Tuning an antibody against an Aliarcobacter protein

The target is a DNA binding HTH domain-containing protein from Aliarcobacter: MSRNESNLIFITLYQKYNKMMLSKKEVANELGISLRTLNRRMEEKAALPSYTKNGGIFLFPLESVSKYISALGKL

The starting antibody Fv, numbered sequentially along each chain: VH: EVKLEESGGGLVQPGGSMKLSCATSGFEFTVSWVDWVRQSPEKGLEWVAEINNIYMSRATYYAESVKGRFTISRDDSKRRVYLQMNTLRAEDTGIYYCTGLNIKTAAFYYWGQGTLVTVSA VL: DVVMTQTPLSLPVSLGNQASISCRSSQSVLSIIGITLLHWYLQKPGQSPKLLIYKASNRASGVPDRFSGSGSGTDFTLKISRVEAEDLGVYFCSQDLHDKGTFGSGTKLEIK

In silico complex, binder last:
């Protein structure tokens, strides 16, 4: 995993959202997929950025999203 | 105004130790990463080490030439970064700069004024 | 490591003339999110390096518009459209996309 790709993606996401946790909708937007597709992948336990769930609310740390996107470039 | 100020350089014998400090102000230190870069006539500008922010697990990275001898660390409450240098060699001689990211502009670094490290018998 | 090759190593130029400095990387410096991590610095005598151009073509704050950067992939150029006396010093290109940041060996700009 390229650390400089992860760093670039982290700071780019921080500039865009100004927060450390992204919603499902925001993650779907950054992955270029629909919310419906994201929900299906979560149900199928597909590889995704790590997240926490609190009462039906899903939150994705910027670190998790940045590392996930960085890893896609290596595949 | 972004400021980075290095200190702690000087003369040291081969095999000795030295700790550099970088005082930072004027940028969002808690979300930035900080690097040490050194400059010598023989090797020019050479990246040395990096420490990431707490949200990226304060991950540390080192140039192969300094692995196992140098340790980078940060104190977020004081907005400072440190470079502990052990088992120093003549080839570690140079001007050491700390570099910081301005979060507002993303993707470019500020430089301190540098601190001179001389490793000589 | 990604090798950054600058040409020329020394560039004498008359005041008011154009200067052009080339930087070639041994690997592409384009990120997977479409950002080129190629930067230019000026180091004046007795000073630390200062950022001139970031992401190949963006001027840093306070940098005059006579400085411009261009290029893509592995080939990049810094141009100074009308050289002034305060432009003297050593120009470095750098990349910080790959495993570790690397720098060119520098181009010394000298006034004839």
């Amino acid at each position: 995993m390229s650390r400089n790709e992860s760093n670039l993606i982290f700071i780019t996401l921080y500039q865009k959202y100004n927060k450390m946790m992204l919603s499902k909708k925001e993650v779907a937007n950054e992955l270029g997929i629909s919310l419906r597709t994201l929900n299906r992948r979560m149900e199928e336990k597909a590889a995704l950025p790590s997240y926490t769930k609190n009462g039906g609310i899903f939150l994705f740390p910027l670190e998790s999203v940045s590392k996930y996107i960085s890893a896609l470039g290596k595949l | 105004e972004v400021k980075l100020e290095e200190s702690g350089g000087g003369l040291v014998q081969p095999g000795g130790s030295m700790k550099l400090s970088c005082a930072t102000s004027g940028f969002e230190f808690t979300v930035s990463w900080v690097d040490w870069v050194r400059q010598s006539p023989e090797k020019g500008l050479e990246w040395v080490a990096e420490i990431n922010n707490i949200y990226m697990s304060r991950a540390t990275y080192y140039a192969e030439s300094v692995k196992g001898r140098f340790t980078i660390s940060r104190d977020d409450s004081k907005r400072r970064v440190y470079l502990q240098m052990n088992t120093l060699r003549a080839e570690d001689t140079g001007i050491y700069y700390c570099t910081g990211l301005n979060i507002k502009t993303a993707a470019f670094y500020y430089w301190g004024q540098g601190t001179l490290v001389t490793v000589s018998a | 490591d990604v090798v950054m090759t600058q040409t020329p190593l020394s560039l004498p130029v008359s005041l008011g003339n154009q200067a052009s400095i080339s930087c070639r990387s041994s690997q592409s410096v384009l990120s997977i999110i479409g950002i080129t991590l190629l930067h230019w610095y000026l180091q004046k005598p007795g000073q630390s390096p200062k950022l001139l151009i970031y992401k190949a073509s963006n001027r840093a704050s306070g940098v005059p518009d006579r400085f411009s950067g261009s290029g893509s992939g592995t080939d990049f150029t810094l141009k100074i459209s009308r050289v002034e006396a305060e432009d003297l010093g050593v120009y470095f290109c750098s990349q910080d996309l790959h495993d570790k940041g690397t720098f060119g060996s520098g181009t010394k700009l000298e006034i004839k």

All structures and binding changes here are computed predictions, not measurements.

What does heavy F108P do in CDR-H3? It is predicted to boost binding and becomes the running best. Neither side chain holds a contact with the target, so proline may act by restricting the loop's shape. Heavy Asn53 gains contact with target Phe10, while contacts with target Tyr14 and Met20 are lost, leaving the cause unclear.

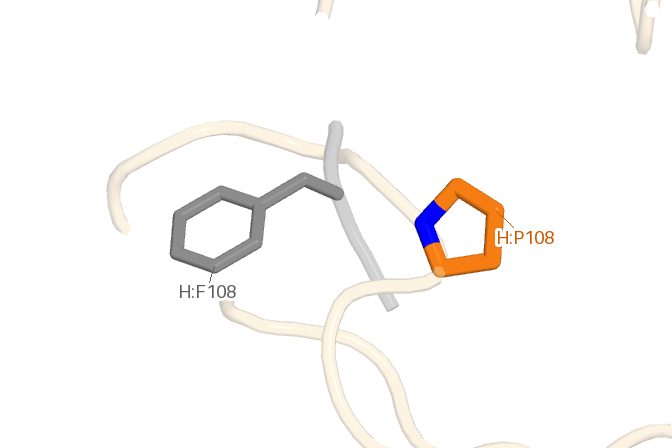
Heavy F108P, old side chain gray and new orange, with no target residue (blue in other close-ups) near enough to draw. Dashes in these pictures mark polar contacts in a single prediction; the text counts only contacts that most of the models share.

How does a proline fare in CDR-L3, as light K100P? Predicted affinity holds level, and the mutation is dropped. Lysine only grazes target Arg3 and Asn4, so probably little is lost when proline fails to reach them.

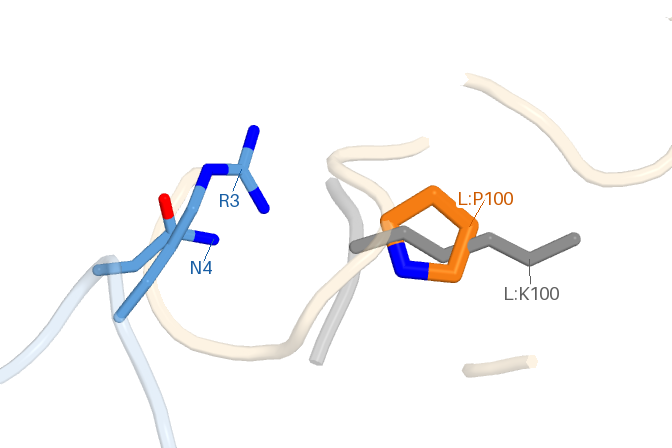
Light K100P with target Arg3 and Asn4.

What if light D96S removes a charge from the same loop? The modelled interaction is about as strong, so the running best stands. Both residues hydrogen-bond to target Asn4 through their backbone, which needs no particular side chain.

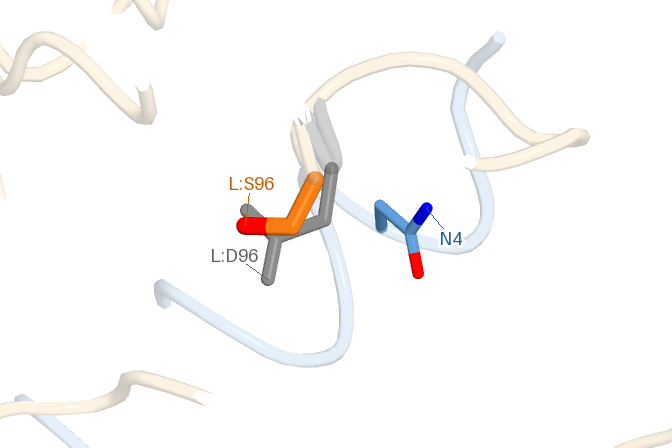
Light D96S with target Asn4.

What comes of heavy E28M+M56W with light I32Y+D96S? The set underperforms in silico and is discarded. Heavy Met28 settles against target Tyr14, and heavy Trp56 reaches target Lys67, though heavy Ser57 loses its hydrogen bond to target Glu63. In CDR-L1, light Tyr32 gives up isoleucine's contacts with target Ile9, Ile69 and Ser70. A branched aliphatic group may fit that helical surface better than a ring, but this round cannot assign blame.

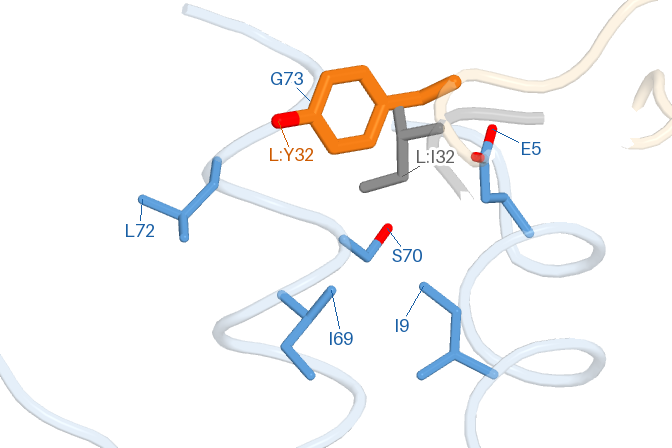
Light I32Y with target Glu5, Ile9, Ile69, Ser70 and Gly73.

And heavy M56F with light D96S? This pair is predicted to stabilize the complex, and both are carried forward. In CDR-H2, heavy Phe56 keeps methionine's contacts with target Phe10 and Glu63 and trades Ser6 for Lys67. Light Ser96 retains the backbone bond to target Asn4. Since D96S alone is neutral, the likelier contributor is phenylalanine, whose ring suits an aromatic neighbour.

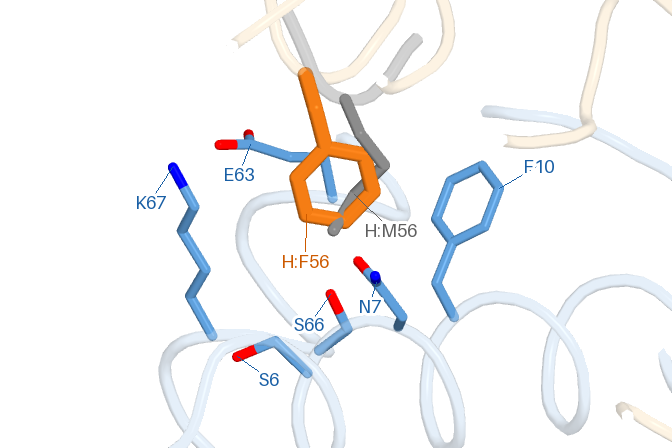
Heavy M56F with target Ser6, Phe10, Glu63 and Lys67.

What happens with heavy R58Y+I103V and light L37Q+L97I? Predicted affinity rises, and all four join the running best. Heavy position 58 makes no lasting contact either way. Heavy Val103 stays against target Ile11 and Tyr14 but releases Gln15. Light Gln37 meets target Leu8 as leucine did, while light Ile97 adds contact with Leu8 and loses a backbone bond to target Asn4. Elsewhere, heavy Glu28 and Glu50 gain hydrogen bonds to target Tyr14 and Asn7, respectively. Fuller cover of Leu8 may help, but no mutation can be credited alone.

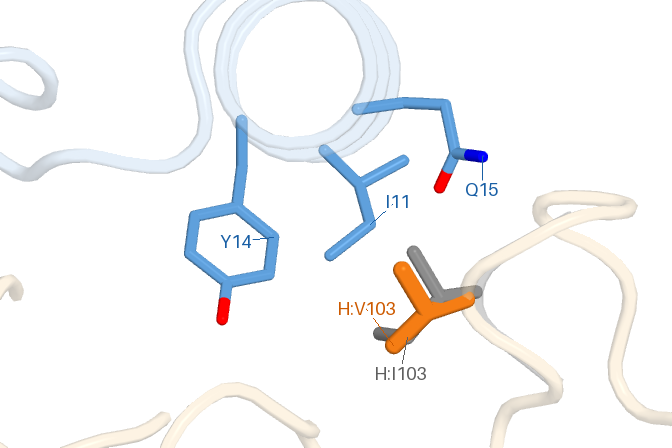
Heavy I103V with target Ile11, Tyr14 and Gln15.

How does the design respond to light S31T+D99E? The modelled interaction gets much weaker. Light Asp99 grips the target's N-terminal end, hydrogen-bonding to Ser2 and the backbone of Arg3 and Asn4; the longer glutamate keeps only its own backbone bond to Arg3. In CDR-L1, light Thr31 presses on target Leu8, which serine only brushed, and light Ile33 loses target Thr12. This round alone cannot separate the two effects.

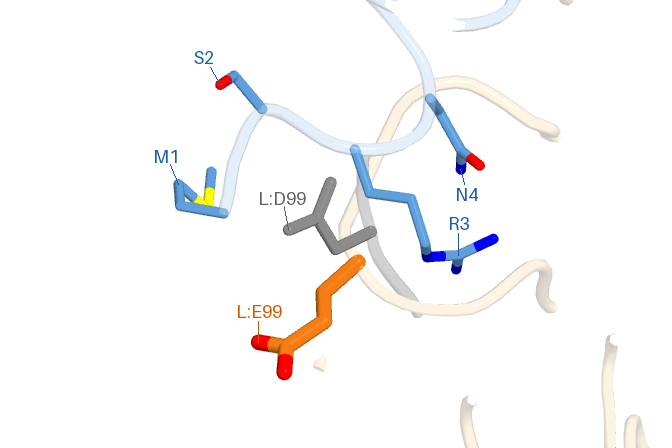
Light D99E with target Met1, Ser2, Arg3 and Asn4.

What does a hydroxyl bring to CDR-H3, as heavy V103T? Predicted binding hardly moves, and valine stays. The similarly shaped threonine keeps target Ile11, loses Tyr14 and bonds to Gln15 through its backbone, plausibly an even trade.

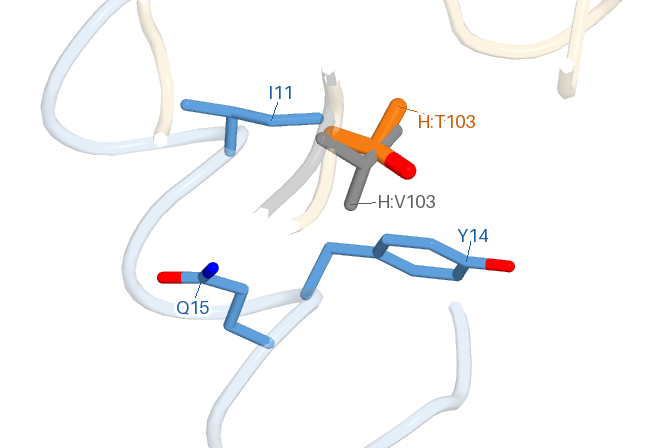
Heavy V103T with target Ile11, Tyr14 and Gln15.

What about heavy V31W+W33Y in CDR-H1? Predicted affinity falls sharply, and the pair is rejected. Heavy Trp31 adds target Phe10 to valine's contacts with Tyr14 and Met20. Heavy Tyr33 keeps target Asn7 but loses Ile11, which heavy Ala106 now touches. Losing tryptophan's broad cover of Ile11 may be costly, or the bulk at position 31 may fit poorly.

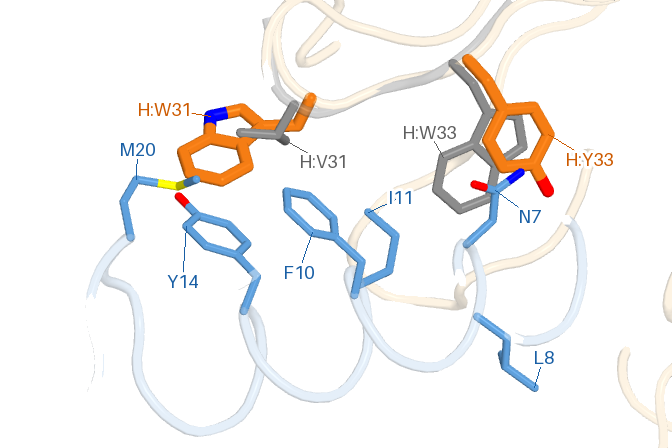
Heavy V31W+W33Y with target Asn7, Phe10, Ile11, Tyr14 and Met20.

What does light D99T change? It is predicted to diminish binding, so aspartate remains. Threonine touches and hydrogen-bonds to target Arg3 but loses the bonds to Ser2 and the target backbone. Heavy Trp47 also parts from target Arg3, and heavy Glu50 from Asn7. Those losses, or the missing negative charge near arginine, may explain the drop.

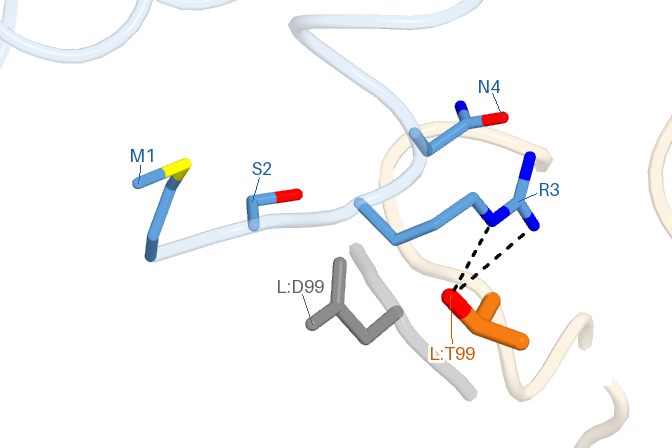
Light D99T with target Met1, Ser2, Arg3 and Asn4.

How do two positive charges fare, heavy Y55R with light I97K? The variant ties in silico, and neither is kept. Heavy Arg55 stays on target Phe10 and forms a salt bridge with Glu63, but leaves Met20. Light Lys97 swaps packing against target Glu5 and Leu8 for a salt bridge with Glu5. The new ion pairs may merely repay the lost nonpolar contact.

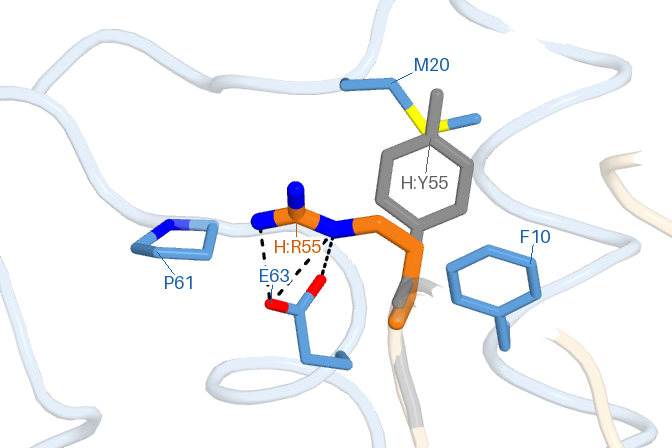
Heavy Y55R with target Phe10, Met20, Pro61 and Glu63.

What follows from light S96K? The complex's predicted stability is essentially unchanged, and serine stays. Lysine hydrogen-bonds to target Asn4, which serine now only skims, but brings a positive charge near target Arg3. The two effects may cancel.

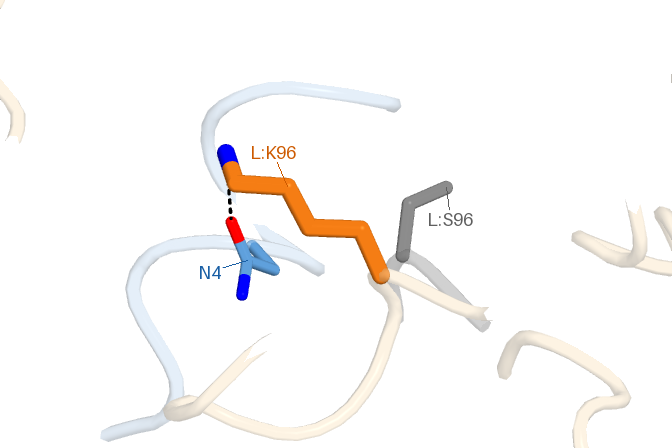
Light S96K with target Asn4.

What does light D99E do on its own? Predicted affinity is about the same, and the running best stands. Glutamate again keeps only the backbone bond to target Arg3, so aspartate's hydrogen-bond network appears dispensable. Set beside threonine, this suggests that negative charge matters more here.

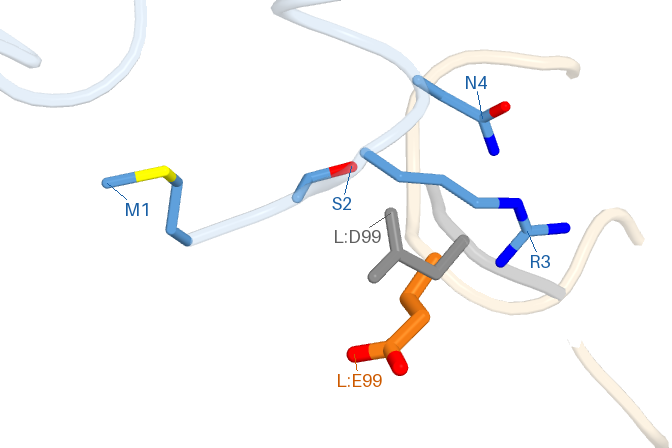
Light D99E with target Met1, Ser2, Arg3 and Asn4.

What if light S31A+S96G trims two serines? The pair is predicted to destabilize the complex and is set aside. Light position 31 still lies at the edge of target Glu5 and Leu8, and 96 at the edge of Asn4. However, light Ile32 loses target Ile9 and light Ile35 loses Leu8, so one or both serines may help position the loops.

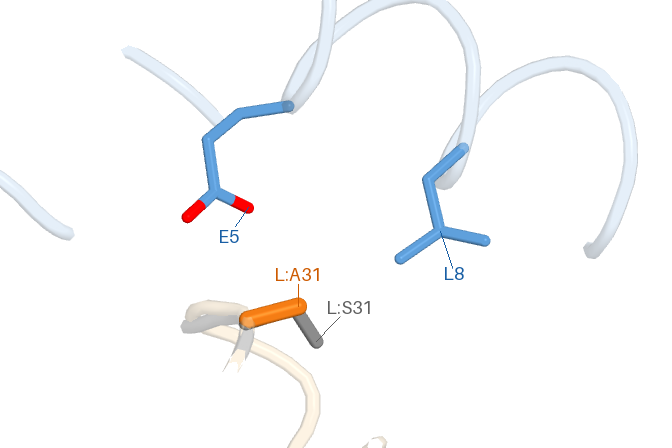
Light S31A with target Glu5 and Leu8.

And light S31T by itself? The modelled interaction gets weaker, so serine is retained. Threonine leans on target Glu5, while light Ile33 again loses target Thr12 and the heavy chain loses contacts with target Met20 and Asn7. The extra methyl may nudge the binder out of position. It probably accounts for part of the larger fall seen together with D99E.

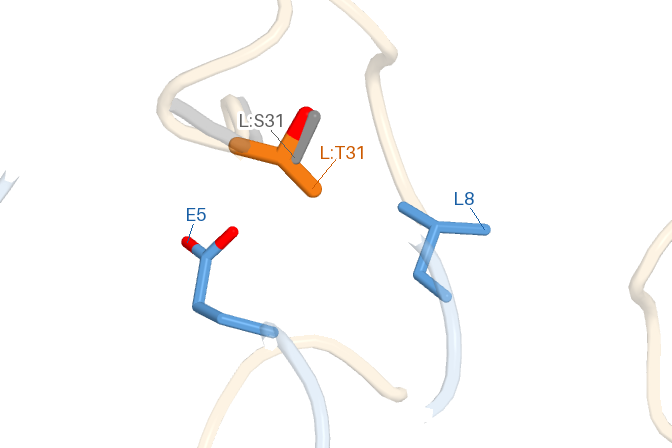
Light S31T with target Glu5 and Leu8.

The best design carries heavy M56F+R58Y+I103V+F108P and light L37Q+D96S+L97I. It far outperforms the start in silico, with a confidently predicted interface: VH: EVKLEESGGGLVQPGGSMKLSCATSGFEFTVSWVDWVRQSPEKGLEWVAEINNIYFSYATYYAESVKGRFTISRDDSKRRVYLQMNTLRAEDTGIYYCTGLNVKTAAPYYWGQGTLVTVSA VL: DVVMTQTPLSLPVSLGNQASISCRSSQSVLSIIGITQLHWYLQKPGQSPKLLIYKASNRASGVPDRFSGSGSGTDFTLKISRVEAEDLGVYFCSQSIHDKGTFGSGTKLEIK

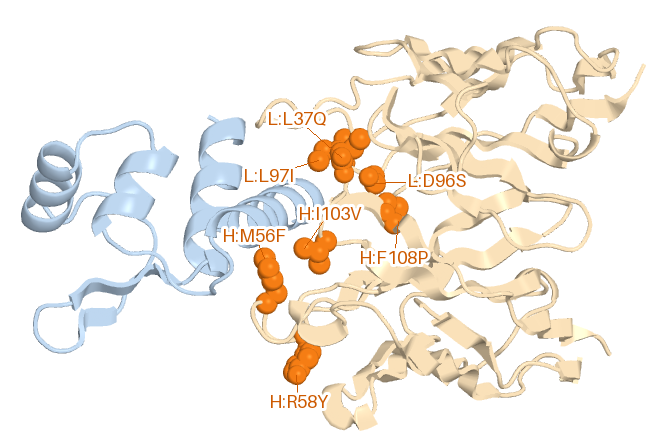
The final complex, target pale blue and binder pale orange, with changed side chains as orange spheres.

The predictions favor aromatic and aliphatic cover for the target's helices. On the heavy chain, that means Tyr55 and Phe56 around target Phe10, Trp33, Leu101 and Val103 over target Ile11, and Val31 by target Tyr14 and Met20. On the light chain, isoleucines 32, 33, 35 and 97 cover the patch around target Leu8 and Ile9. The target's polar N-terminal region favors acids at heavy 50 and light 99 near its Arg3, and hydrogen bonds from heavy Glu50 and Asn52 to its Asn7. Proline is preferred at heavy 108 and serine at light 31.

Avoid threonine at light 31 or 99, and expect little from salt bridges that cost packing. Be wary of heavy V31W+W33Y, light S31A+S96G and light I32Y, though each of these mutations is tested only in combination.